# Side-chain changes in an antibody Fv directed at ribosomal protein bL27c

The target, large ribosomal subunit protein bL27c, had the sequence: MAHKKGSGSTKNGRDSRSKRLGIKKYGGQTVKSGNIIIRQRGMKFKAGLNTKSGKDDTLFATANGIVFFKKRKNKPTTVDIILS

The starting antibody Fv had the sequence: VH: QVQLVQSGAEVKKPGSSVKVSCKASGGTSRGFVIGWVRQAPGQGLEWVGSVIPIPGYANYARKFQGRVTITADKSSNIAYMELTSLRFEDTAVYYCARAKFSYDGGLLFYNHFSMEVWGQGTTVTVSS VL: QSALTQPPSASGSPGQSVTISCTGTYNDDEYENSVSWYQQHAGKVPKLMIFEDSKRPSGVPDRFSGSKSGNTASLTVSGLQAEDEADYYCSSSDDDDFGLVFGGGTKLTVL

Here is the predicted structure of the unmutated complex.
């Protein structure tokens, strides 16, 4: 089994769902320009403020800051870096 | 349990400035955002602005842009709201509050938050 | 610029249900918003009653329920008690960084 039943509780801003979505930098986590935030196939997440998507839809920080997310209506969640 | 304790009441003249403090105490969790909400006598709640203490990023309601500065001192767990060029209509109770963001699966949604813990309020009276 | 519209007053008798509406003129078609409800007794600080449209913080009785459909959120207070007499404010977060909007408030009277 890929993961245990009932063990999906959040710890330090991470859980098993974020690993399946390819999240490499969690919300509230500090990043530097060039850091990979999300590795993905297809645009499950959209680049937002101070982020860019690469050829393979990998999302990178383009500035130093803290990772945050915005929910969108029936569209991929946006990944933003708030400058520090 | 986290508590927010605010500085005492202030009486100010028009054109002056006021700086209200908000100290978080009594718990181990840090608020990611401290918001400021005011309430004029007999009126409703009005958002003034918010700050993320780390990295110190602040945003203000458009009505207050240019007159308000919201800051946080992360070493002391104190946030501040300074309002300048005071007017009679700035007479209000000013609350600080700790926001709670939606957090799910490593995602922190900063467009989904609420004011979970409130300070006791600071009455600011602007009179000549 | 968003505005949230609440009726200025509502009333009910003990044991009945009262629903307070919150209708947004909020014009953001791209981002999900999140509605919260606050209770404020006269002379007291606001208290969070509902967050994320329908969730209750620990310690809030389940007779307080929230819902959202389209551009309208609702707070329902069932089993109305005298202590429920207070002002109630809805709020919505929007696409501004850490921005918040409050409704004008509803004075709930228990008859």
């Amino acid at each position: 089994m890929a993961h245990k039943k009932g063990s999906g509780s959040t710890k330090n801003g991470r859980d098993s769902r974020s690993k399946r979505l390819g999240i490499k930098k969690y919300g509230g986590q500090t990043v530097k320009s060039g850091n990979i935030i999300i590795r993905q196939r297809g645009m499950k997440f959209k680049a937002g403020l101070n982020t860019k998507s690469g050829k393979d839809d990998t999302l990178f920080a383009t500035a130093n800051g803290i990772v945050f997310f915005k929910k969108r209506k029936n569209k991929p969640t946006t990944v933003d870096i708030i400058l520090s | 349990q986290v508590q927010l304790v605010q500085s005492g009441a202030e009486v100010k003249k028009p054109g002056s400035s006021v700086k209200v403090s908000c100290k978080a105490s009594g718990g181990t969790s840090r608020g990611f955002v401290i918001g400021w909400v005011r309430q004029a006598p007999g009126q409703g709640l009005e958002w003034v602005g918010s700050v993320i203490p780390i990295p110190g990023y602040a945003n203000y309601a458009r009505k207050f842009q240019g007159r308000v500065t919201i800051t946080a001192d992360k070493s002391s767990n104190i946030a501040y709201m300074e309002l300048t060029s005071l007017r009679f209509e700035d007479t209000a109770v000013y609350y600080c509050a700790r926001a709670k963001f939606s957090y799910d699966g490593g995602l922190l949604f900063y467009n989904h938050f609420s004011m979970e813990v409130w300070g006791q309020g600071t009455t600011v009276t602007v009179s000549s | 610029q968003s505005a949230l519209t609440q009726p200025p007053s509502a009333s009910g008798s003990p044991g009945q249900s009262v629903t307070i509406s919150c209708t947004g003129t909020y014009n953001d078609d791209e981002y999900e918003n999140s509605v919260s409800w606050y209770q404020q007794h006269a002379g007291k600080v606001p208290k969070l009653m509902i967050f994320e449209d329908s969730k209750r913080p620990s310690g809030v009785p389940d007779r307080f329920s929230g819902s959202k459909s389209g551009n309208t959120a609702s707070l329902t207070v069932s089993g109305l008690q005298a202590e429920d007499e207070a002002d109630y404010y809805c709020s919505s977060s929007d696409d501004d960084d850490f921005g918040l909007v409050f409704g004008g408030g509803t004075k709930l009277t228990v008859l």

The target site comprised strand residues, including Phe68, Phe69, Lys70 and Ile82, and neighbouring loops, including the basic stretch Lys71–Arg72–Lys73. Heavy-chain CDR-H3 lay along the strand, and light-chain CDR-L1 met the basic stretch. Residues were numbered sequentially along each chain.

All structures and binding outcomes were computed, not measured. Each mutant was compared with the baseline, the best design up to that point.

## 1. Heavy-chain 103 and 110

Heavy-chain p.Tyr103Arg/p.Tyr110Ile was predicted to stabilize the complex and became the baseline. In CDR-H3, Ile110 kept the tyrosine's packing on target Phe68, Lys70 and Ile82 and its backbone hydrogen bond to Phe69, but lost the bond to Asp80. Arg103 made no steady contact. An aliphatic side chain may have suited this largely nonpolar patch, although neither change was isolated.

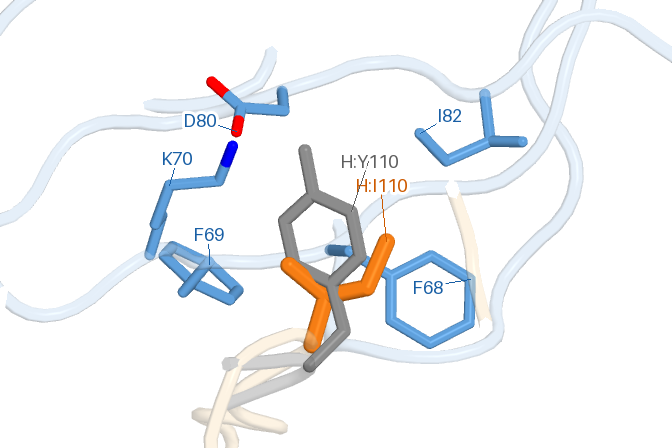
Heavy-chain p.Tyr110Ile near target Phe68, Lys70, Asp80 and Ile82, with the old side chain gray, the new one orange and target residues blue. The close-ups each come from a single predicted structure, whose polar contacts are dashed; the text counts only contacts that most of the models share.

## 2. Heavy-chain 110 and light-chain 27

Heavy-chain p.Ile110Arg with light-chain p.Asn27Glu was predicted to destabilize the complex severely. No reliable binding arrangement emerged. Arginine would have brought positive charge to a nonpolar contact beside target Lys70, a plausible cost, while the light-chain change replaced a hydrogen-bond partner of target Lys73.

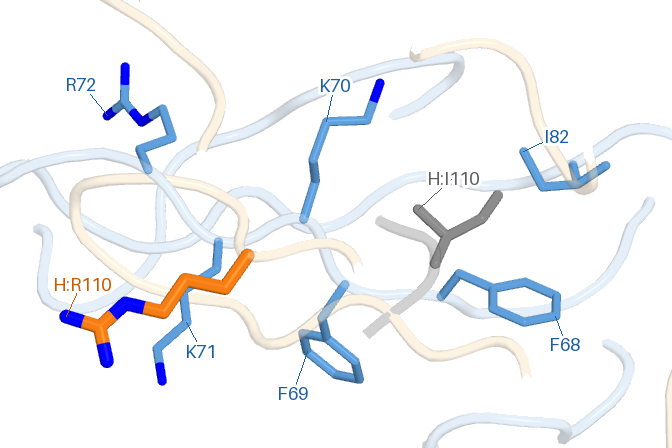
Heavy-chain p.Ile110Arg, laid onto the earlier pose, near target Phe68, Lys70 and Ile82.

## 3. Light-chain 29 and 97

Destabilization was predicted for light-chain p.Asp29Leu/p.Asp97His. Leu29 lost a marginal contact with target Lys73, while His97 in CDR-L3 gained packing on target Leu49 and Ile82. Removing two carboxylates near a basic surface may have outweighed that gain.

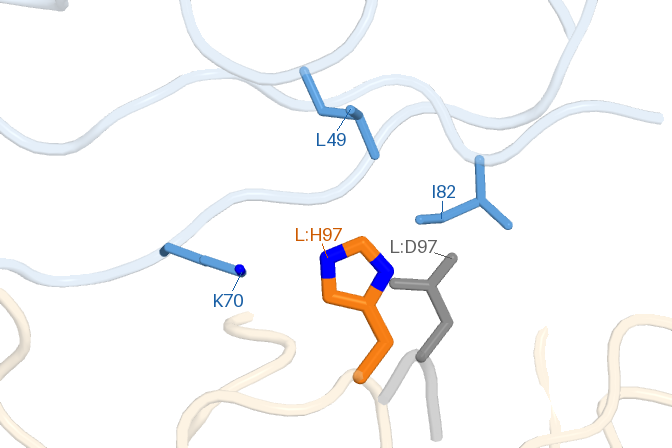
Light-chain p.Asp97His with target Leu49, Lys70 and Ile82.

## 4. Heavy-chain 32 and 109

Heavy-chain p.Phe32Tyr/p.Phe109Gln was predicted to be strongly destabilizing. The mutant could not be placed with confidence. Phe32 had lacked steady contacts, whereas Phe109 had rested against target Phe69 and Lys71, making the loss of its ring the likelier cause.

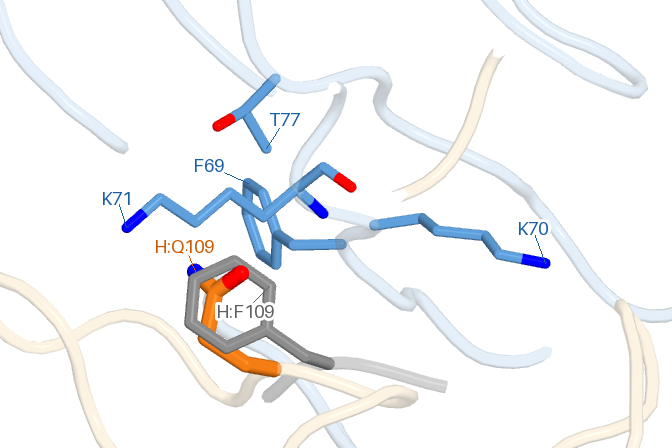
Heavy-chain p.Phe109Gln with target Phe69, Lys70, Lys71 and Thr77.

## 5. Heavy-chain 104 and light-chain 29

A less stable complex was predicted for heavy-chain p.Asp104Gly with light-chain p.Asp29Ser. Position 104 had no steady contact before or after. Ser29 formed a backbone hydrogen bond with target Lys73, but light-chain Asp28 lost one, and heavy-chain Ile110 left target Ile82. Reduced negative charge may again have contributed.

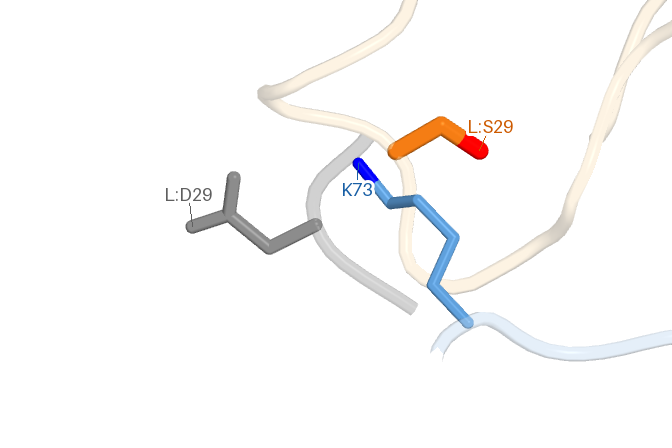
Light-chain p.Asp29Ser beside target Lys73.

## 6. Heavy-chain 31 and 55

The heavy-chain mutant p.Gly31Ala/p.Pro55Ala was predicted to stabilize the complex, and both changes were carried forward. Ala31 in CDR-H1 just reached target Gly28, and Ala55 in CDR-H2 packed on target Ser84 as proline had. These small differences did not explain the gain.

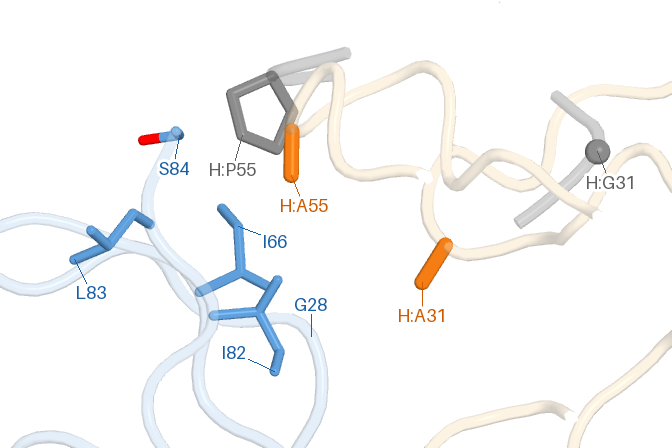
Heavy-chain p.Gly31Ala/p.Pro55Ala near target Gly28 and Ser84, with the old binder laid onto the new pose.

## 7. Heavy-chain 110 and light-chain 29

Combining heavy-chain p.Ile110Asp with light-chain p.Asp29Thr greatly destabilized the predicted complex. Asp110 only grazed target Phe68 and Phe69, giving up isoleucine's packing and backbone hydrogen bond. A short, charged side chain probably covered this patch poorly, and a backbone hydrogen bond between Thr29 and target Lys73 did not compensate.

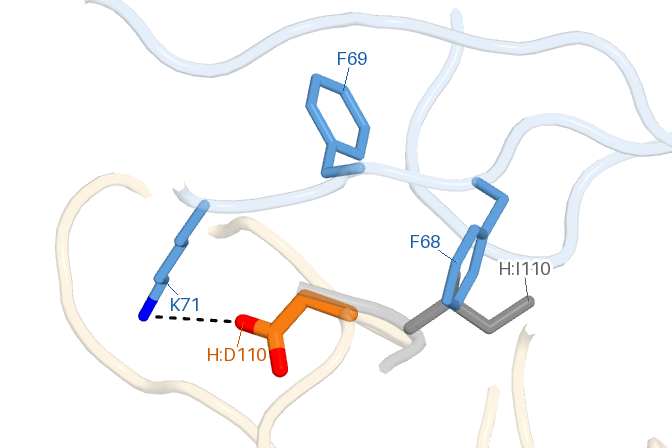
Heavy-chain p.Ile110Asp near target Phe68, Phe69 and Lys71, with the old binder laid onto the new pose.

## 8. Heavy-chain 108 and light-chain 28

Heavy-chain p.Leu108Arg with light-chain p.Asp28Ser was predicted to destabilize the complex sharply. Its placement was uncertain. Leu108 had packed on target Gly27 and Phe68 and paired its backbone with Phe69, a setting probably ill suited to a long, charged residue. Asp28 had only brushed target Lys73.

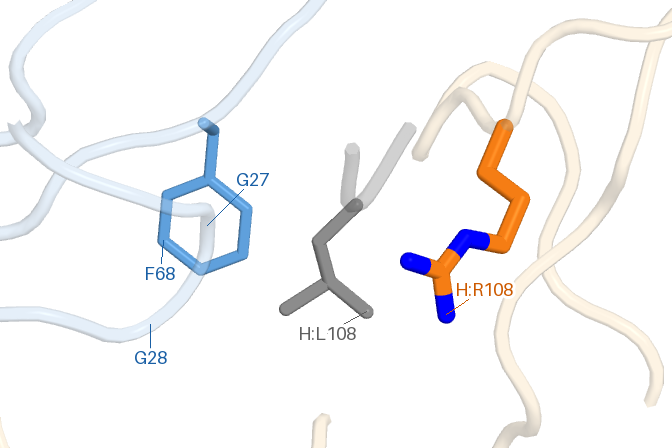
Heavy-chain p.Leu108Arg, laid onto the earlier pose, near target Gly27, Gly28 and Phe68.

## 9. Light-chain 31 and 97

Light-chain p.Tyr31Arg/p.Asp97Leu lowered the predicted stability of the complex. Tyr31 had packed on target Lys70 and Arg72, but Arg31 merely skimmed the basic stretch, perhaps through repulsion. Leu97 gave up the salt bridge that Asp97 made with target Lys70 in this baseline, and light-chain Glu30 lost its backbone bond to target Lys73.

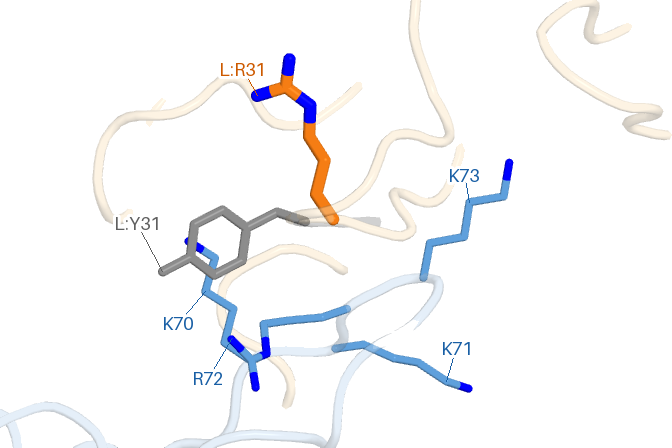
Light-chain p.Tyr31Arg with target Lys70, Lys71, Arg72 and Lys73.

## 10. Heavy-chain 57 and 112

Stabilization was predicted for heavy-chain p.Tyr57Ser/p.His112Gln, which became the baseline. In CDR-H2, tyrosine packing on target Ile82 gave way to a hydrogen bond from Ser57 to the backbone of target Leu83. Gln112 kept little of histidine's contact with target Lys71. The new bond was a plausible, unconfirmed source of the gain.

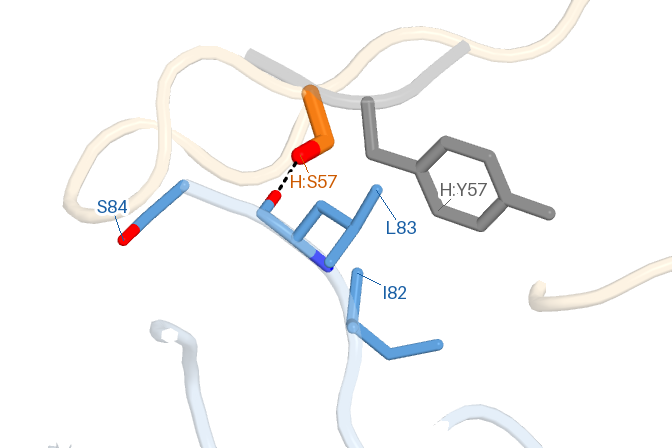
Heavy-chain p.Tyr57Ser with target Ile82, Leu83 and Ser84.

## 11. Heavy-chain 108 and 111

For heavy-chain p.Leu108Phe/p.Asn111Ser, the prediction was a large destabilization. No dependable pose was found. Phenylalanine may have been too bulky against target Gly27 and Phe68, and serine too short to reproduce Asn111's packing on target Lys70 and hydrogen bond to the Lys71 backbone.

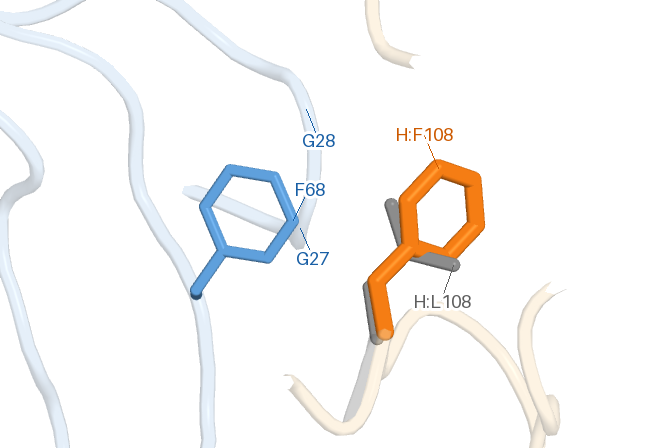
Heavy-chain p.Leu108Phe with target Gly27, Gly28 and Phe68.

## 12. Heavy-chain 101 and 107

Heavy-chain p.Phe101Val/p.Leu107Pro was predicted to destabilize the complex markedly. Val101 lost the packing on target Phe68, and Pro107 retained target Ile23 and Phe69 but lost Phe45. The backbone bond between heavy-chain Gly106 and target Gly27 also disappeared, suggesting that proline distorted the loop.

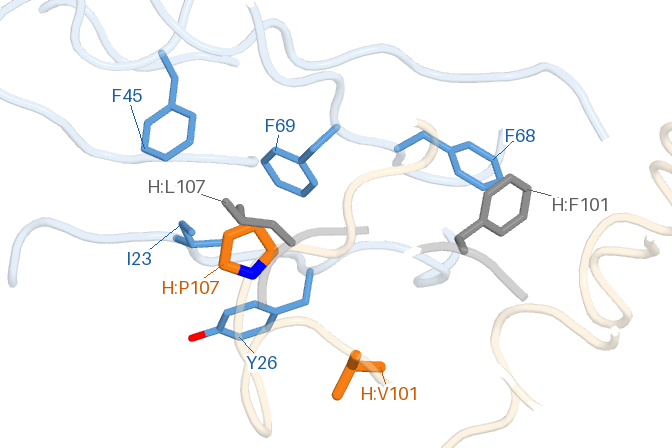
Heavy-chain p.Phe101Val/p.Leu107Pro with target Ile23, Phe45, Phe68 and Phe69.

## 13. Heavy-chain 110 and light-chain 31

Heavy-chain p.Ile110Leu with light-chain p.Tyr31Leu left predicted stability essentially unchanged, and the baseline was retained. Leu110 reproduced isoleucine's contacts. Leu31 kept target Lys70 but lost Arg72, a loss possibly offset by a new salt bridge from light-chain Glu30 to target Lys75.

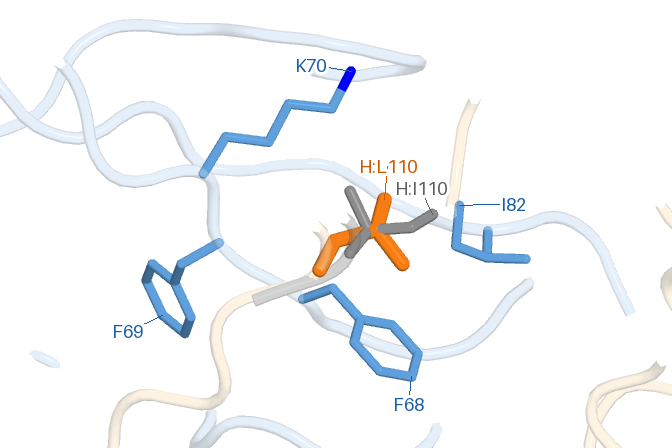
Heavy-chain p.Ile110Leu with target Phe68, Phe69, Lys70 and Ile82.

## 14. Heavy-chain 109 and light-chain 32

A far less stable complex was predicted for heavy-chain p.Phe109Ser with light-chain p.Glu32Asp. Asp32 preserved glutamate's contacts with target Lys71 and Lys73 and added Arg72, whereas Ser109 scarcely reached target Phe69 and Lys71. Heavy-chain Ser57 also lost its hydrogen bond. As in mutant 4, the missing ring was the likelier cause.

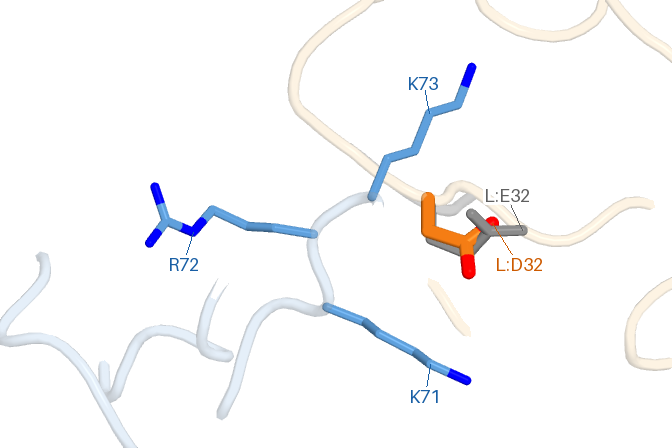
Light-chain p.Glu32Asp with target Lys71, Arg72 and Lys73.

## 15. Heavy-chain 108 and 110

Heavy-chain p.Leu108Ile/p.Ile110Tyr was predicted to destabilize the complex. Ile108 kept leucine's contacts, and Tyr110 recovered its hydrogen bond to target Asp80, although heavy-chain Ile52 left target Phe68. The contacts offered no clear explanation; the altered branching at 108 or the bulk at 110 could have been responsible.

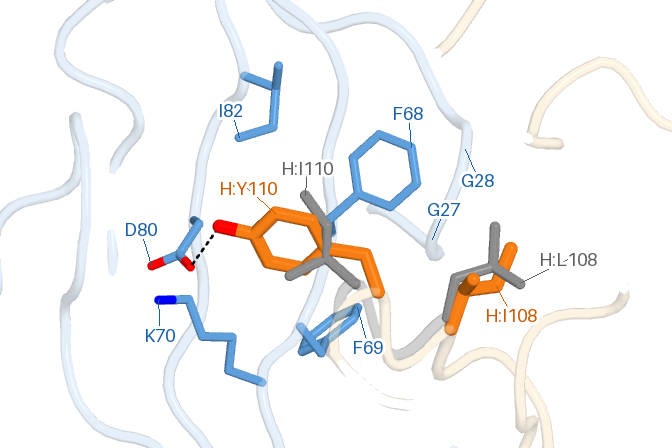
Heavy-chain p.Leu108Ile/p.Ile110Tyr with target Gly27, Phe68, Asp80 and Ile82.

## 16. Heavy-chain 103 and 108

Severe destabilization was predicted for heavy-chain p.Arg103Asn/p.Leu108Glu. The modelled orientation was unreliable. Arg103 had only grazed target Gly27, while Glu108 would have placed a carboxylate against target Phe68. With the earlier mutants, this suggested that position 108 needed leucine's shape as well as its hydrophobicity.

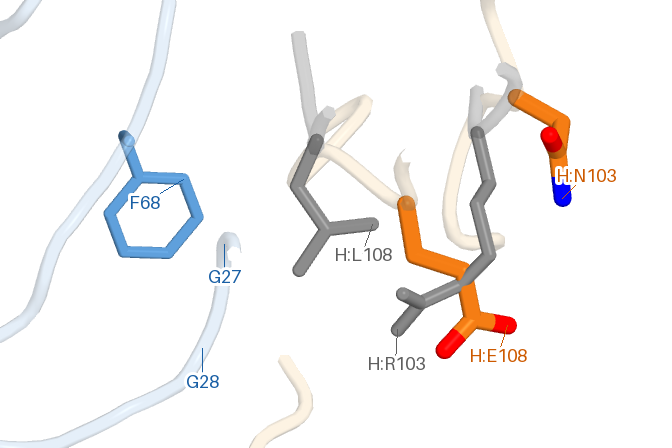
Heavy-chain p.Arg103Asn/p.Leu108Glu, laid onto the earlier pose, near target Gly27, Gly28 and Phe68.

## 17. Light-chain 30 and 31

Light-chain p.Glu30Gln/p.Tyr31Ile was predicted to destabilize the complex substantially. Neither new residue held a steady contact: Glu30's salt bridge to target Arg72 and backbone bond to Lys73 vanished, as did Tyr31's packing. Light-chain Glu32 also released target Lys71. Since leucine had been tolerated at 31, the lost charge was a plausible cause, though isoleucine's branching could have mattered too.

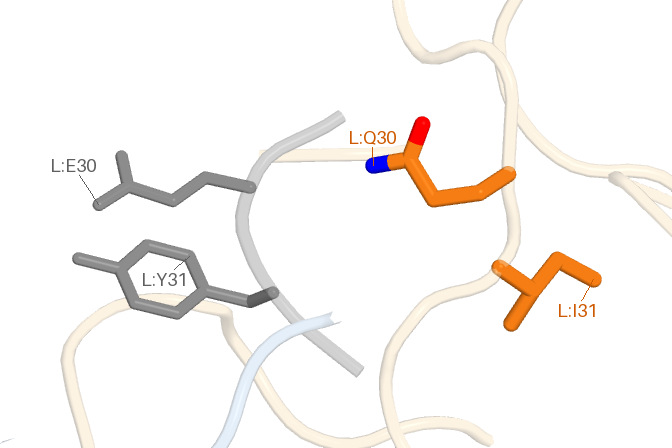
Light-chain p.Glu30Gln/p.Tyr31Ile, with the old binder laid onto the new pose and no target residue close enough to draw.

## The final design and the target's preferences

The best design was mutant 10, which carried heavy-chain p.Gly31Ala/p.Pro55Ala/p.Tyr57Ser/p.Tyr103Arg/p.Tyr110Ile/p.His112Gln and the original light chain. Its interface was modelled with confidence, and its complex was predicted to be far more stable than the starting one.

Its sequence was: VH: QVQLVQSGAEVKKPGSSVKVSCKASGGTSRAFVIGWVRQAPGQGLEWVGSVIPIAGSANYARKFQGRVTITADKSSNIAYMELTSLRFEDTAVYYCARAKFSRDGGLLFINQFSMEVWGQGTTVTVSS VL: QSALTQPPSASGSPGQSVTISCTGTYNDDEYENSVSWYQQHAGKVPKLMIFEDSKRPSGVPDRFSGSKSGNTASLTVSGLQAEDEADYYCSSSDDDDFGLVFGGGTKLTVL

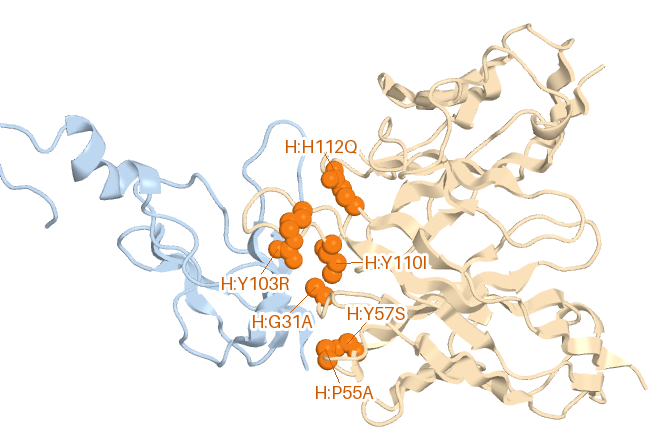
The final complex, with the target pale blue, the binder pale orange and side chains differing from the start as orange spheres.

Because changes came in pairs, the preferences at single positions remained inferences. The predictions favored a hydrophobic CDR-H3 with its backbone paired to target Gly27 and Phe69. On the heavy chain, this meant Phe101 and Leu108 against target Phe68, Leu107 against Ile23, Phe45 and Phe69, an aromatic ring at 109, and isoleucine or leucine at 110. Heavy-chain Asn111 and Ser57 added hydrogen bonds to the target backbone.

On the light chain, the predictions favored acidic residues facing the basic surface, notably Glu30 at target Arg72 and Asp97 at Lys70, despite the nearby target Asp80. Tyrosine or leucine at light-chain 31 supplied packing on Lys70. They disfavored charge at heavy-chain 108 or 110, any tested replacement of Leu108, polar residues at 109, proline at 107, and making the light-chain loops less negative.